Designing a nanobody against a Marinimicrobia imine deaminase

The target is the reactive intermediate/imine deaminase of a Marinimicrobia bacterium: MKRPLSNKTNIPLGPYSQYICSDNYVFTSGQIGINPSSGKLINNNFDDQLLQILENISKLLEESGSSFNKIIKITIYLTDLSNFNELNSILSMFYENKDFDNLPARSTVQVSRLPKDALIEIDVVAKL

The starting binder is a nanobody, numbered sequentially along its chain: QVQLVESGGGLVQPGGSLRLSCAASGFTSGIVPMAWFRQAPGKEREGVSWLNPLSGSATYVDSVKDRFTISRHNANNTVYLQMNMLKPEDTAIYYCAATDLKKRVRGNRQPNYWGQGTQVTVSS

Predicted complex (target, then binder):
């Protein structure tokens, strides 16, 4: 039995799914640092927004039948590339760089603006 | 206030087993990276094992791989280190360490909270 391509139990806002499953892969929508209790951006702090995103992505992947260590591609949008080293500092705490066979492919880019004036947005592709 | 309390250390013969526990409390974040470190007599403190709070994956220093197992029991917020096939070179003070990600110094990858340590001695 395949998982739905659209998981409607996770549709909070707007015309998109939080994630879809297609055969062996899960594709998340772009995630910004939304506090799940309030539905609003958690605050204006880069680190707090990043940590909230990672928590939200982990929950979405678990709901889909995947997990954080099954991510194969991560795409990161920043409004300020001066946060690049801090981004790596936090991410390295969750990927233990000694296991290179399990690191996802990654793109990190600067954009002019993100929804709700977020500082960072992330989407991932993971294996089921 | 954040507290980490280790227990389970002791004296054991070579080839024996011990299970260390670390009870953690007072964290404000749901994501808490946790690790075990050790410091042998006359040596620098070294990392032993790390537990990824997002994936549940464990990482080990090569010298303990396949002998030690880190695990977490979420109901009582306790992290364990099961140590099997113990050797004299495993003799050390073992420390539980954690990072409160909301209180860390930016750019710093080191744990910001430490337990007081528990002695493990492997001797015949």
């Amino acid at each position: 039995m395949k998982r739905p391509l659209s998981n409607k139990t996770n549709i909070p806002l707007g015309p998109y799914s939080q994630y879809i499953c297609s055969d062996n892969y899960v594709f998340t929508s772009g995630q910004i640092g939304i506090n799940p209790s309030s539905g609003k951006l958690i605050n204006n702090n880069f680190d707090d927004q990043l940590l909230q995103i990672l928590e939200n992505i982990s929950k979405l992947l678990e709901e889909s039948g995947s997990s954080f260590n099954k991510i194969i591609k991560i795409t990161i949008y920043l409004t300020d590339l001066s946060n690049f080293n801090e981004l790596n500092s936090i991410l390295s705490m969750f990927y233990e760089n000694k296991d290179f066979d399990n690191l996802p492919a990654r793109s990190t880019v600067q954009v002019s603006r993100l929804p709700k004036d977020a500082l960072i947005e992330i989407d991932v592709v993971a294996k089921l | 206030q954040v507290q980490l309390v280790e227990s389970g250390g002791g004296l054991v013969q070579p080839g024996g087993s011990l299970r260390l526990s670390c009870a953690a409390s007072g964290f404000t974040s749901g994501i808490v990276p946790m690790a075990w470190f050790r410091q042998a007599p006359g040596k620098e403190r070294e990392g032993v094992s790390w537990l990824n709070p997002l994936s549940g994956s464990a990482t080990y220093v090569d010298s303990v791989k396949d002998r030690f197992t880190i695990s977490r029991h979420n109901a009582n917020n306790t992290v364990y280190l099961q140590m099997n096939m113990l050797k004299p070179e495993d003799t050390a003070i073992y420390y539980c360490a954690a990072t409160d990600l909301k209180k860390r110094v930016r750019g710093n990858r080191q744990p910001n909270y430490w337990g007081q340590g528990t002695q493990v001695t492997v001797s015949s």

All structures and outcomes here are computed predictions, and no binding has been measured.

The first mutant carries R104N in CDR3, where the binder's Arg104 forms a salt bridge with the target's Glu86 and rests against Ile90 and Met93. Its predicted grip loosens, so the starting design stays. The shorter, neutral asparagine keeps only Met93, and the binder's Arg106 also loses contacts. A new salt bridge from binder Lys102 to target Asp48 apparently cannot compensate.

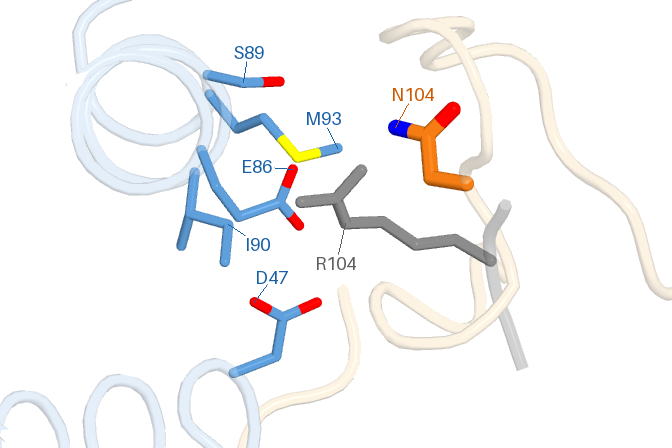
R104N beside Glu86, Ile90 and Met93, with the old side chain gray, the new one orange and target residues blue. Here and below, any dashes link polar atoms that lie close in one sampled model; the discussion ignores those that don't recur across predictions.

R106K replaces an arginine that pairs with the target's Asp47 and Glu86 and hydrogen bonds to Asn83. The substitution is predicted to roughly preserve affinity and is not carried forward. Lysine still lies against Glu86 but loses those polar bonds. The contacts do not explain this tolerance, though keeping a positive charge near the acidic patch may be enough.

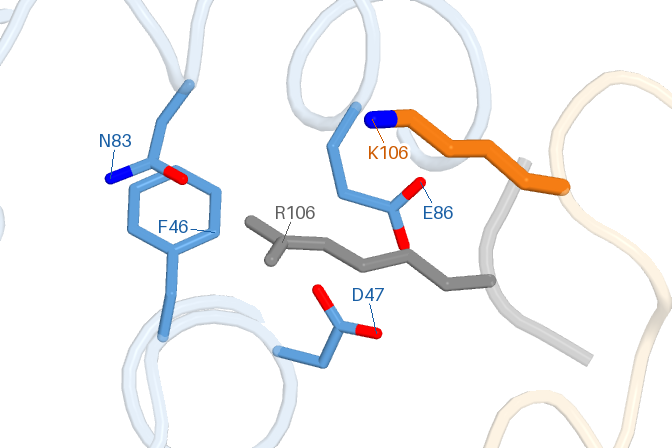
R106K near the target's Asp47, Asn83 and Glu86.

L54A and S57R come together in CDR2. The binder's Leu54 nestles against the target's own Leu54, Phe68 and Phe94, while binder Ser57 hydrogen bonds to target Asn69. Predicted affinity is greatly diminished, and both are dropped. The mutant cannot be placed reliably on the target, so its contacts are unknown. Alanine may leave a hydrophobic gap, arginine may crowd a snug site, or both.

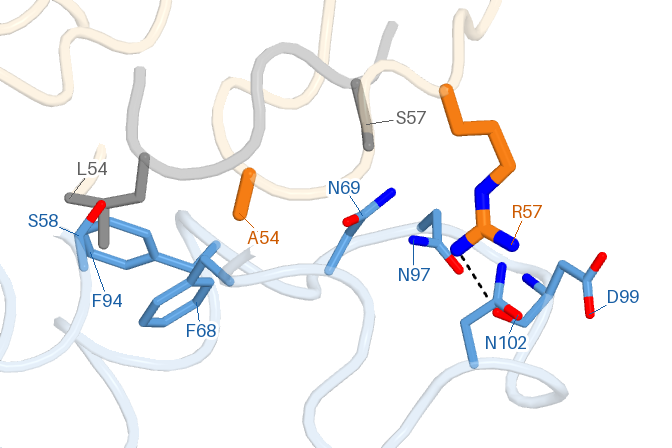
L54A and S57R with the target's Phe68, Asn69 and Phe94.

The next mutant combines I31H and T59K. In CDR1, Ile31 touches the target's Glu55 and Phe94, while Thr59 in CDR2 only grazes target Glu96. By the model's reckoning this is a weaker binder, and the starting design stands. No dependable binding arrangement emerges. A more polar histidine could be a poor partner for Phe94, but its effect cannot be separated from the lysine's.

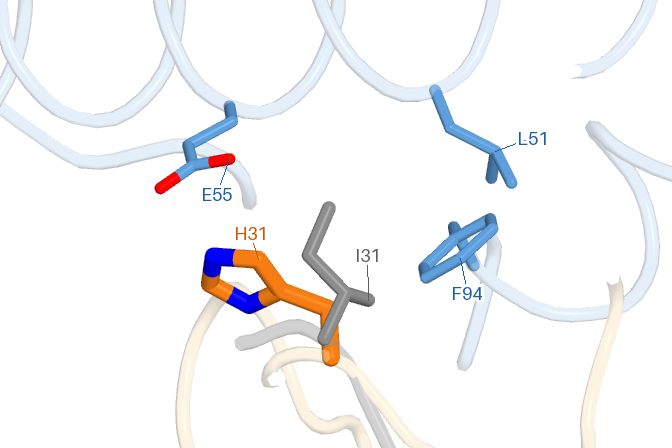
I31H near the target's Leu51, Glu55 and Phe94.

L101M and K102R change neighbors in CDR3, where Leu101 meets the target's Leu51 and Met93, and Lys102 hardly reaches target Asp48. Following these substitutions, the binder is expected to bind more tightly, and it becomes the best design so far. Met101 adds the target's Ile90 to its contacts, while Arg102 forms a salt bridge with Asp48. A flexible hydrophobic chain and a longer-reaching charge plausibly outweigh contacts lost at binder Gly107 and Arg109, though neither substitution can be credited alone.

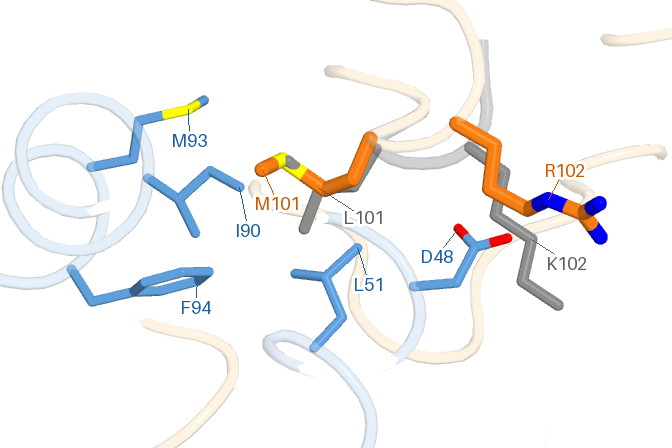
L101M and K102R with the target's Asp48, Leu51, Ile90 and Met93.

On this new background, M101L is paired with R109E. The binder's Met101 lies against target Leu51, Ile90 and Met93, while Arg109, also in CDR3, skims target Ser92 and Met93. The modelled hold slackens, and neither is kept. Leucine trades Ile90 for the target's Phe94, and glutamate hydrogen bonds to Ser92. The cost could come from losing methionine's adaptable shape or from bringing negative charge toward an acidic surface.

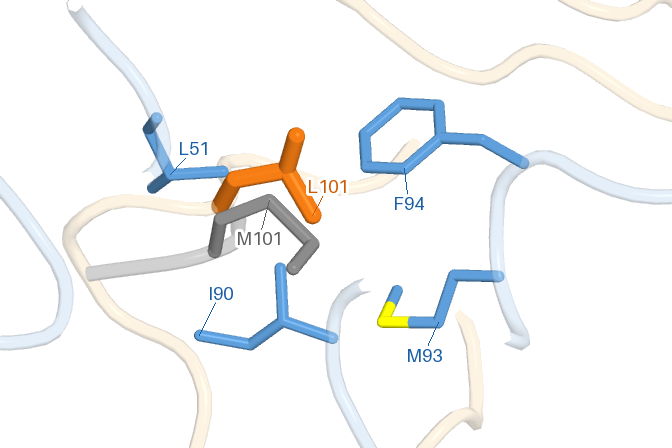
M101L among the target's Leu51, Ile90, Met93 and Phe94.

S57N enlarges the CDR2 serine that hydrogen bonds to the target's Asn69. Compared with the best design so far, it is predicted to leave affinity about the same, and serine stays. Asparagine makes only faint contact with Asn69, and the salt bridge from binder Arg102 to target Asp48 disappears. Neither bond seems indispensable, although the contacts do not show what offsets their loss.

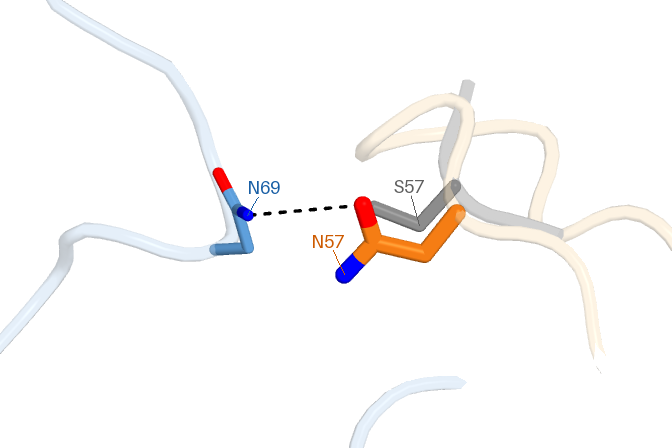
S57N beside the target's Asn69.

S29D and I31T both fall in CDR1. Ser29 has no lasting contact with the target, whereas Ile31 now touches target Leu51, Glu55 and Phe94. Computed affinity falls, and the pair is set aside. Asp29 finds no steady partner, and Thr31 just brushes Phe94, while some CDR3 contacts shift. The likeliest cause is that the smaller, polar threonine covers less hydrophobic surface, although the added negative charge may contribute.

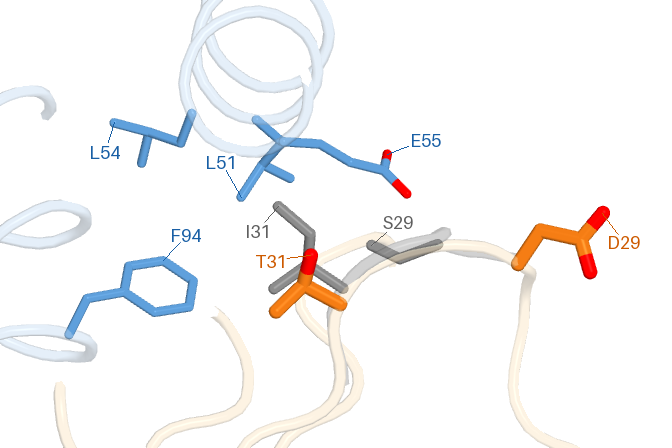
I31T and S29D with the target's Leu51, Glu55 and Phe94.

W50R and R109D alter two lightly engaged binder positions: Trp50 in CDR2 currently has no consistent partner, and Arg109 only skims the target's Ser92 and Met93. The model judges this mutant about as good a binder as the best design so far, which remains in place. Arg50 gains a salt bridge with target Glu96, and Asp109 leans on Met93. An exposed salt bridge may be worth little in water, or the two substitutions may cancel.

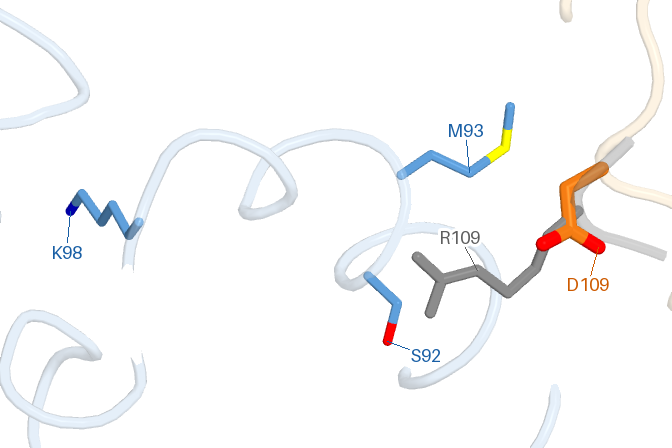
R109D near the target's Ser92, Met93 and Lys98.

S55G and T59G remove two CDR2 side chains. Ser55 sits against the target's Phe68 and Asn69, and Thr59 has a glancing contact with target Asn97. With both gone, the nanobody is expected to bind less tightly, so neither glycine is retained. Gly55 scarcely reaches target Ser58 and Phe68, and Gly59 has no stable contact. Lost packing and a floppier loop could each be responsible, even though binder Asn52 moves into contact with target Phe94's surroundings by packing against that residue.

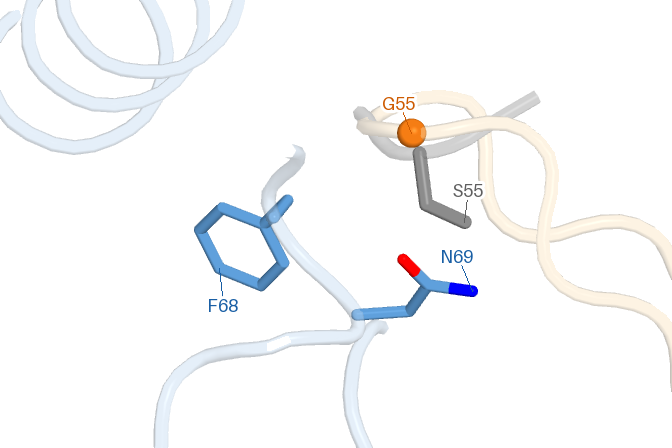
S55G beside the target's Phe68 and Asn69.

P33I replaces a CDR1 proline that touches the target's Phe94. The predicted grip tightens greatly, making this the best design so far. Ile33 contacts both Met93 and Phe94 of the target, and its branched hydrocarbon side chain probably fills the space beside this helix better than proline's compact ring. Nearby, binder Trp50 picks up target Glu96, and binder Arg109 settles against Met93 as Thr99 and Arg104 leave it. With only one substitution made, the gain belongs to P33I.

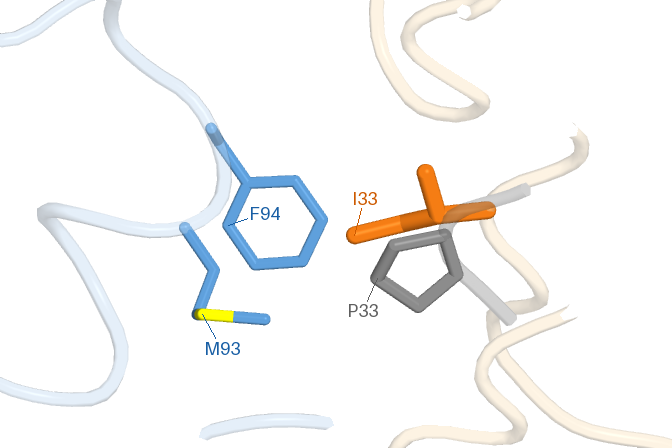
P33I beside the target's Met93 and Phe94.

With Ile33 in place, R109P removes an arginine that now hydrogen bonds to the target's Ser92 and lies along Met93. Affinity is predicted to hold roughly steady, and the substitution is not adopted. Proline keeps only a trace of contact with Met93, while binder Trp50 gains contact with target Phe94. This suggests that the arginine's interactions are modest or easily replaced.

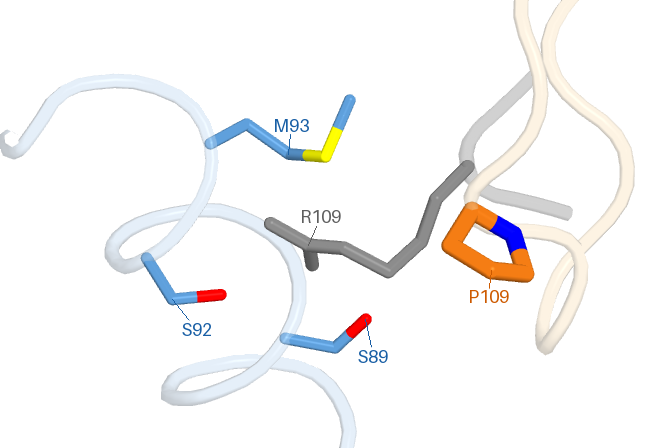
R109P near the target's Ser89, Ser92 and Met93.

I33L and R109F change the binder's Ile33, which covers target Met93 and Phe94, and its Arg109, which meets target Ser92 and Met93. Modelled affinity declines, and both are discarded. Phe109 rests on target Ser89 and Met93, but Leu33 loses Phe94 and only grazes Met93. Binder Ser55 also loses target Phe68, while Arg104 gains a salt bridge to target Asp47. Isoleucine's branching close to the backbone may matter as much as its hydrophobicity, though phenylalanine could share the blame.

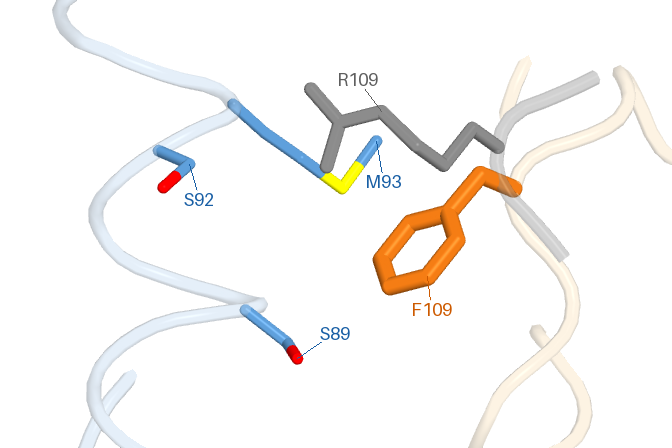
R109F near the target's Ser89, Ser92 and Met93.

M101L now appears with R109Y. Here the binder's Met101 touches target Leu51, Met93 and Phe94, and Arg109 still meets target Ser92 and Met93. The mutant is computed to be a weaker binder and is not kept. Leucine touches the same residues, while tyrosine hydrogen bonds to target Ser89 and retains Met93. However, binder Ile33 loses Phe94, and Trp50 loses target Glu96, hinting at a shifted fit. Both mutants that restore Leu101 fare worse, which points toward methionine, but both also change position 109.

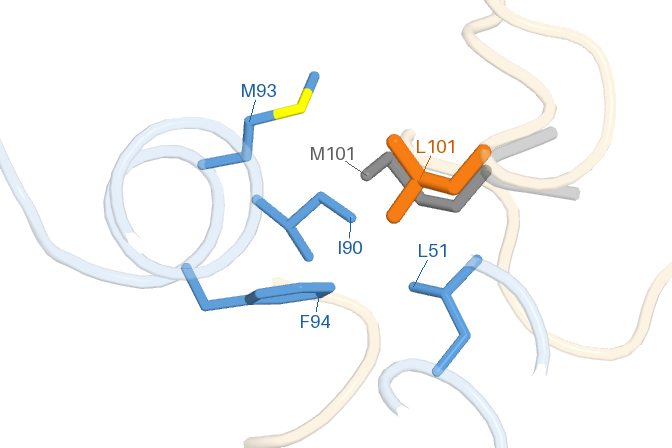
M101L with the target's Leu51, Ile90, Met93 and Phe94.

T59L replaces a CDR2 threonine that now rests against the target's Glu96. Afterward the nanobody is expected to bind about as tightly as before, and threonine stays. Leucine touches Glu96 and the target's Lys98, while binder Trp50 loses Glu96. Extra hydrophobic bulk probably earns little against this charged loop.

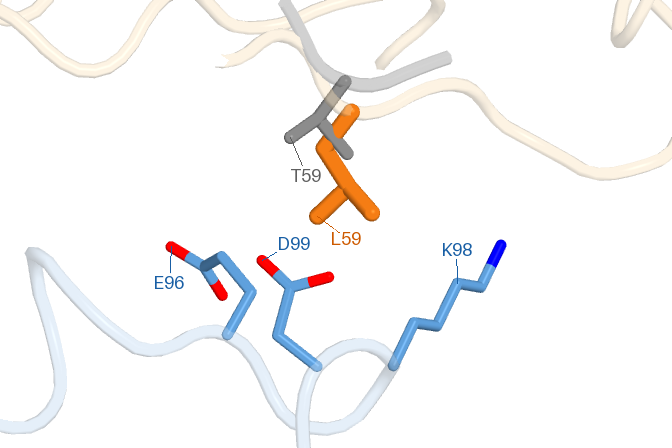
T59L near the target's Glu96, Lys98 and Asp99.

The best design overall carries P33I, L101M and K102R, and is predicted to bind far better than the start, with a confidently modelled interface: QVQLVESGGGLVQPGGSLRLSCAASGFTSGIVIMAWFRQAPGKEREGVSWLNPLSGSATYVDSVKDRFTISRHNANNTVYLQMNMLKPEDTAIYYCAATDMRKRVRGNRQPNYWGQGTQVTVSS

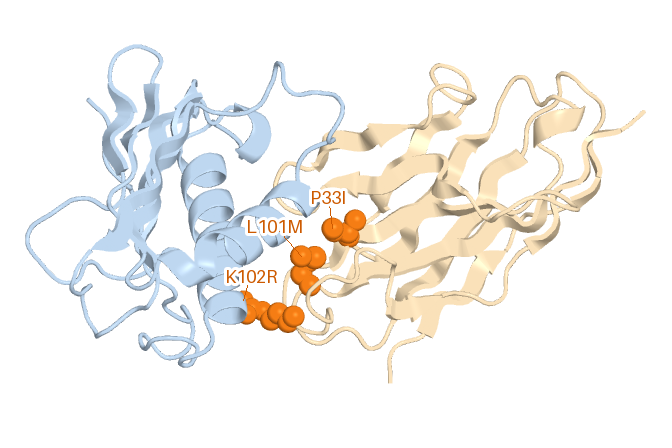
The final complex, with the target pale blue, the binder pale orange and the side chains of P33I, L101M and K102R as orange spheres.

The predictions favor a binder that covers the target's Leu51, Phe68, Met93 and Phe94 with well-fitted hydrophobic side chains. On the binder, Ile33 has the clearest support, joined by Ile31, Pro53, Leu54 and Met101. They also favor long, positively charged side chains at binder positions 102, 104 and 106, facing the target's Asp47, Asp48, Glu55 and Glu86. Arginine fills all three, although lysine serves about as well at 106. In CDR2, small polar residues line the edge, with Ser55 beside the target's Phe68 and Asn69.

Binder positions 57, 59 and 109 tolerate some substitutions without a predicted gain. The predictions argue against swapping Arg104 for a short neutral residue. Less certainly, because these changes came in pairs, they also disfavor polar residues at 31, leucine at 33 or 101, alanine at 54 with arginine at 57, and glycines at 55 and 59.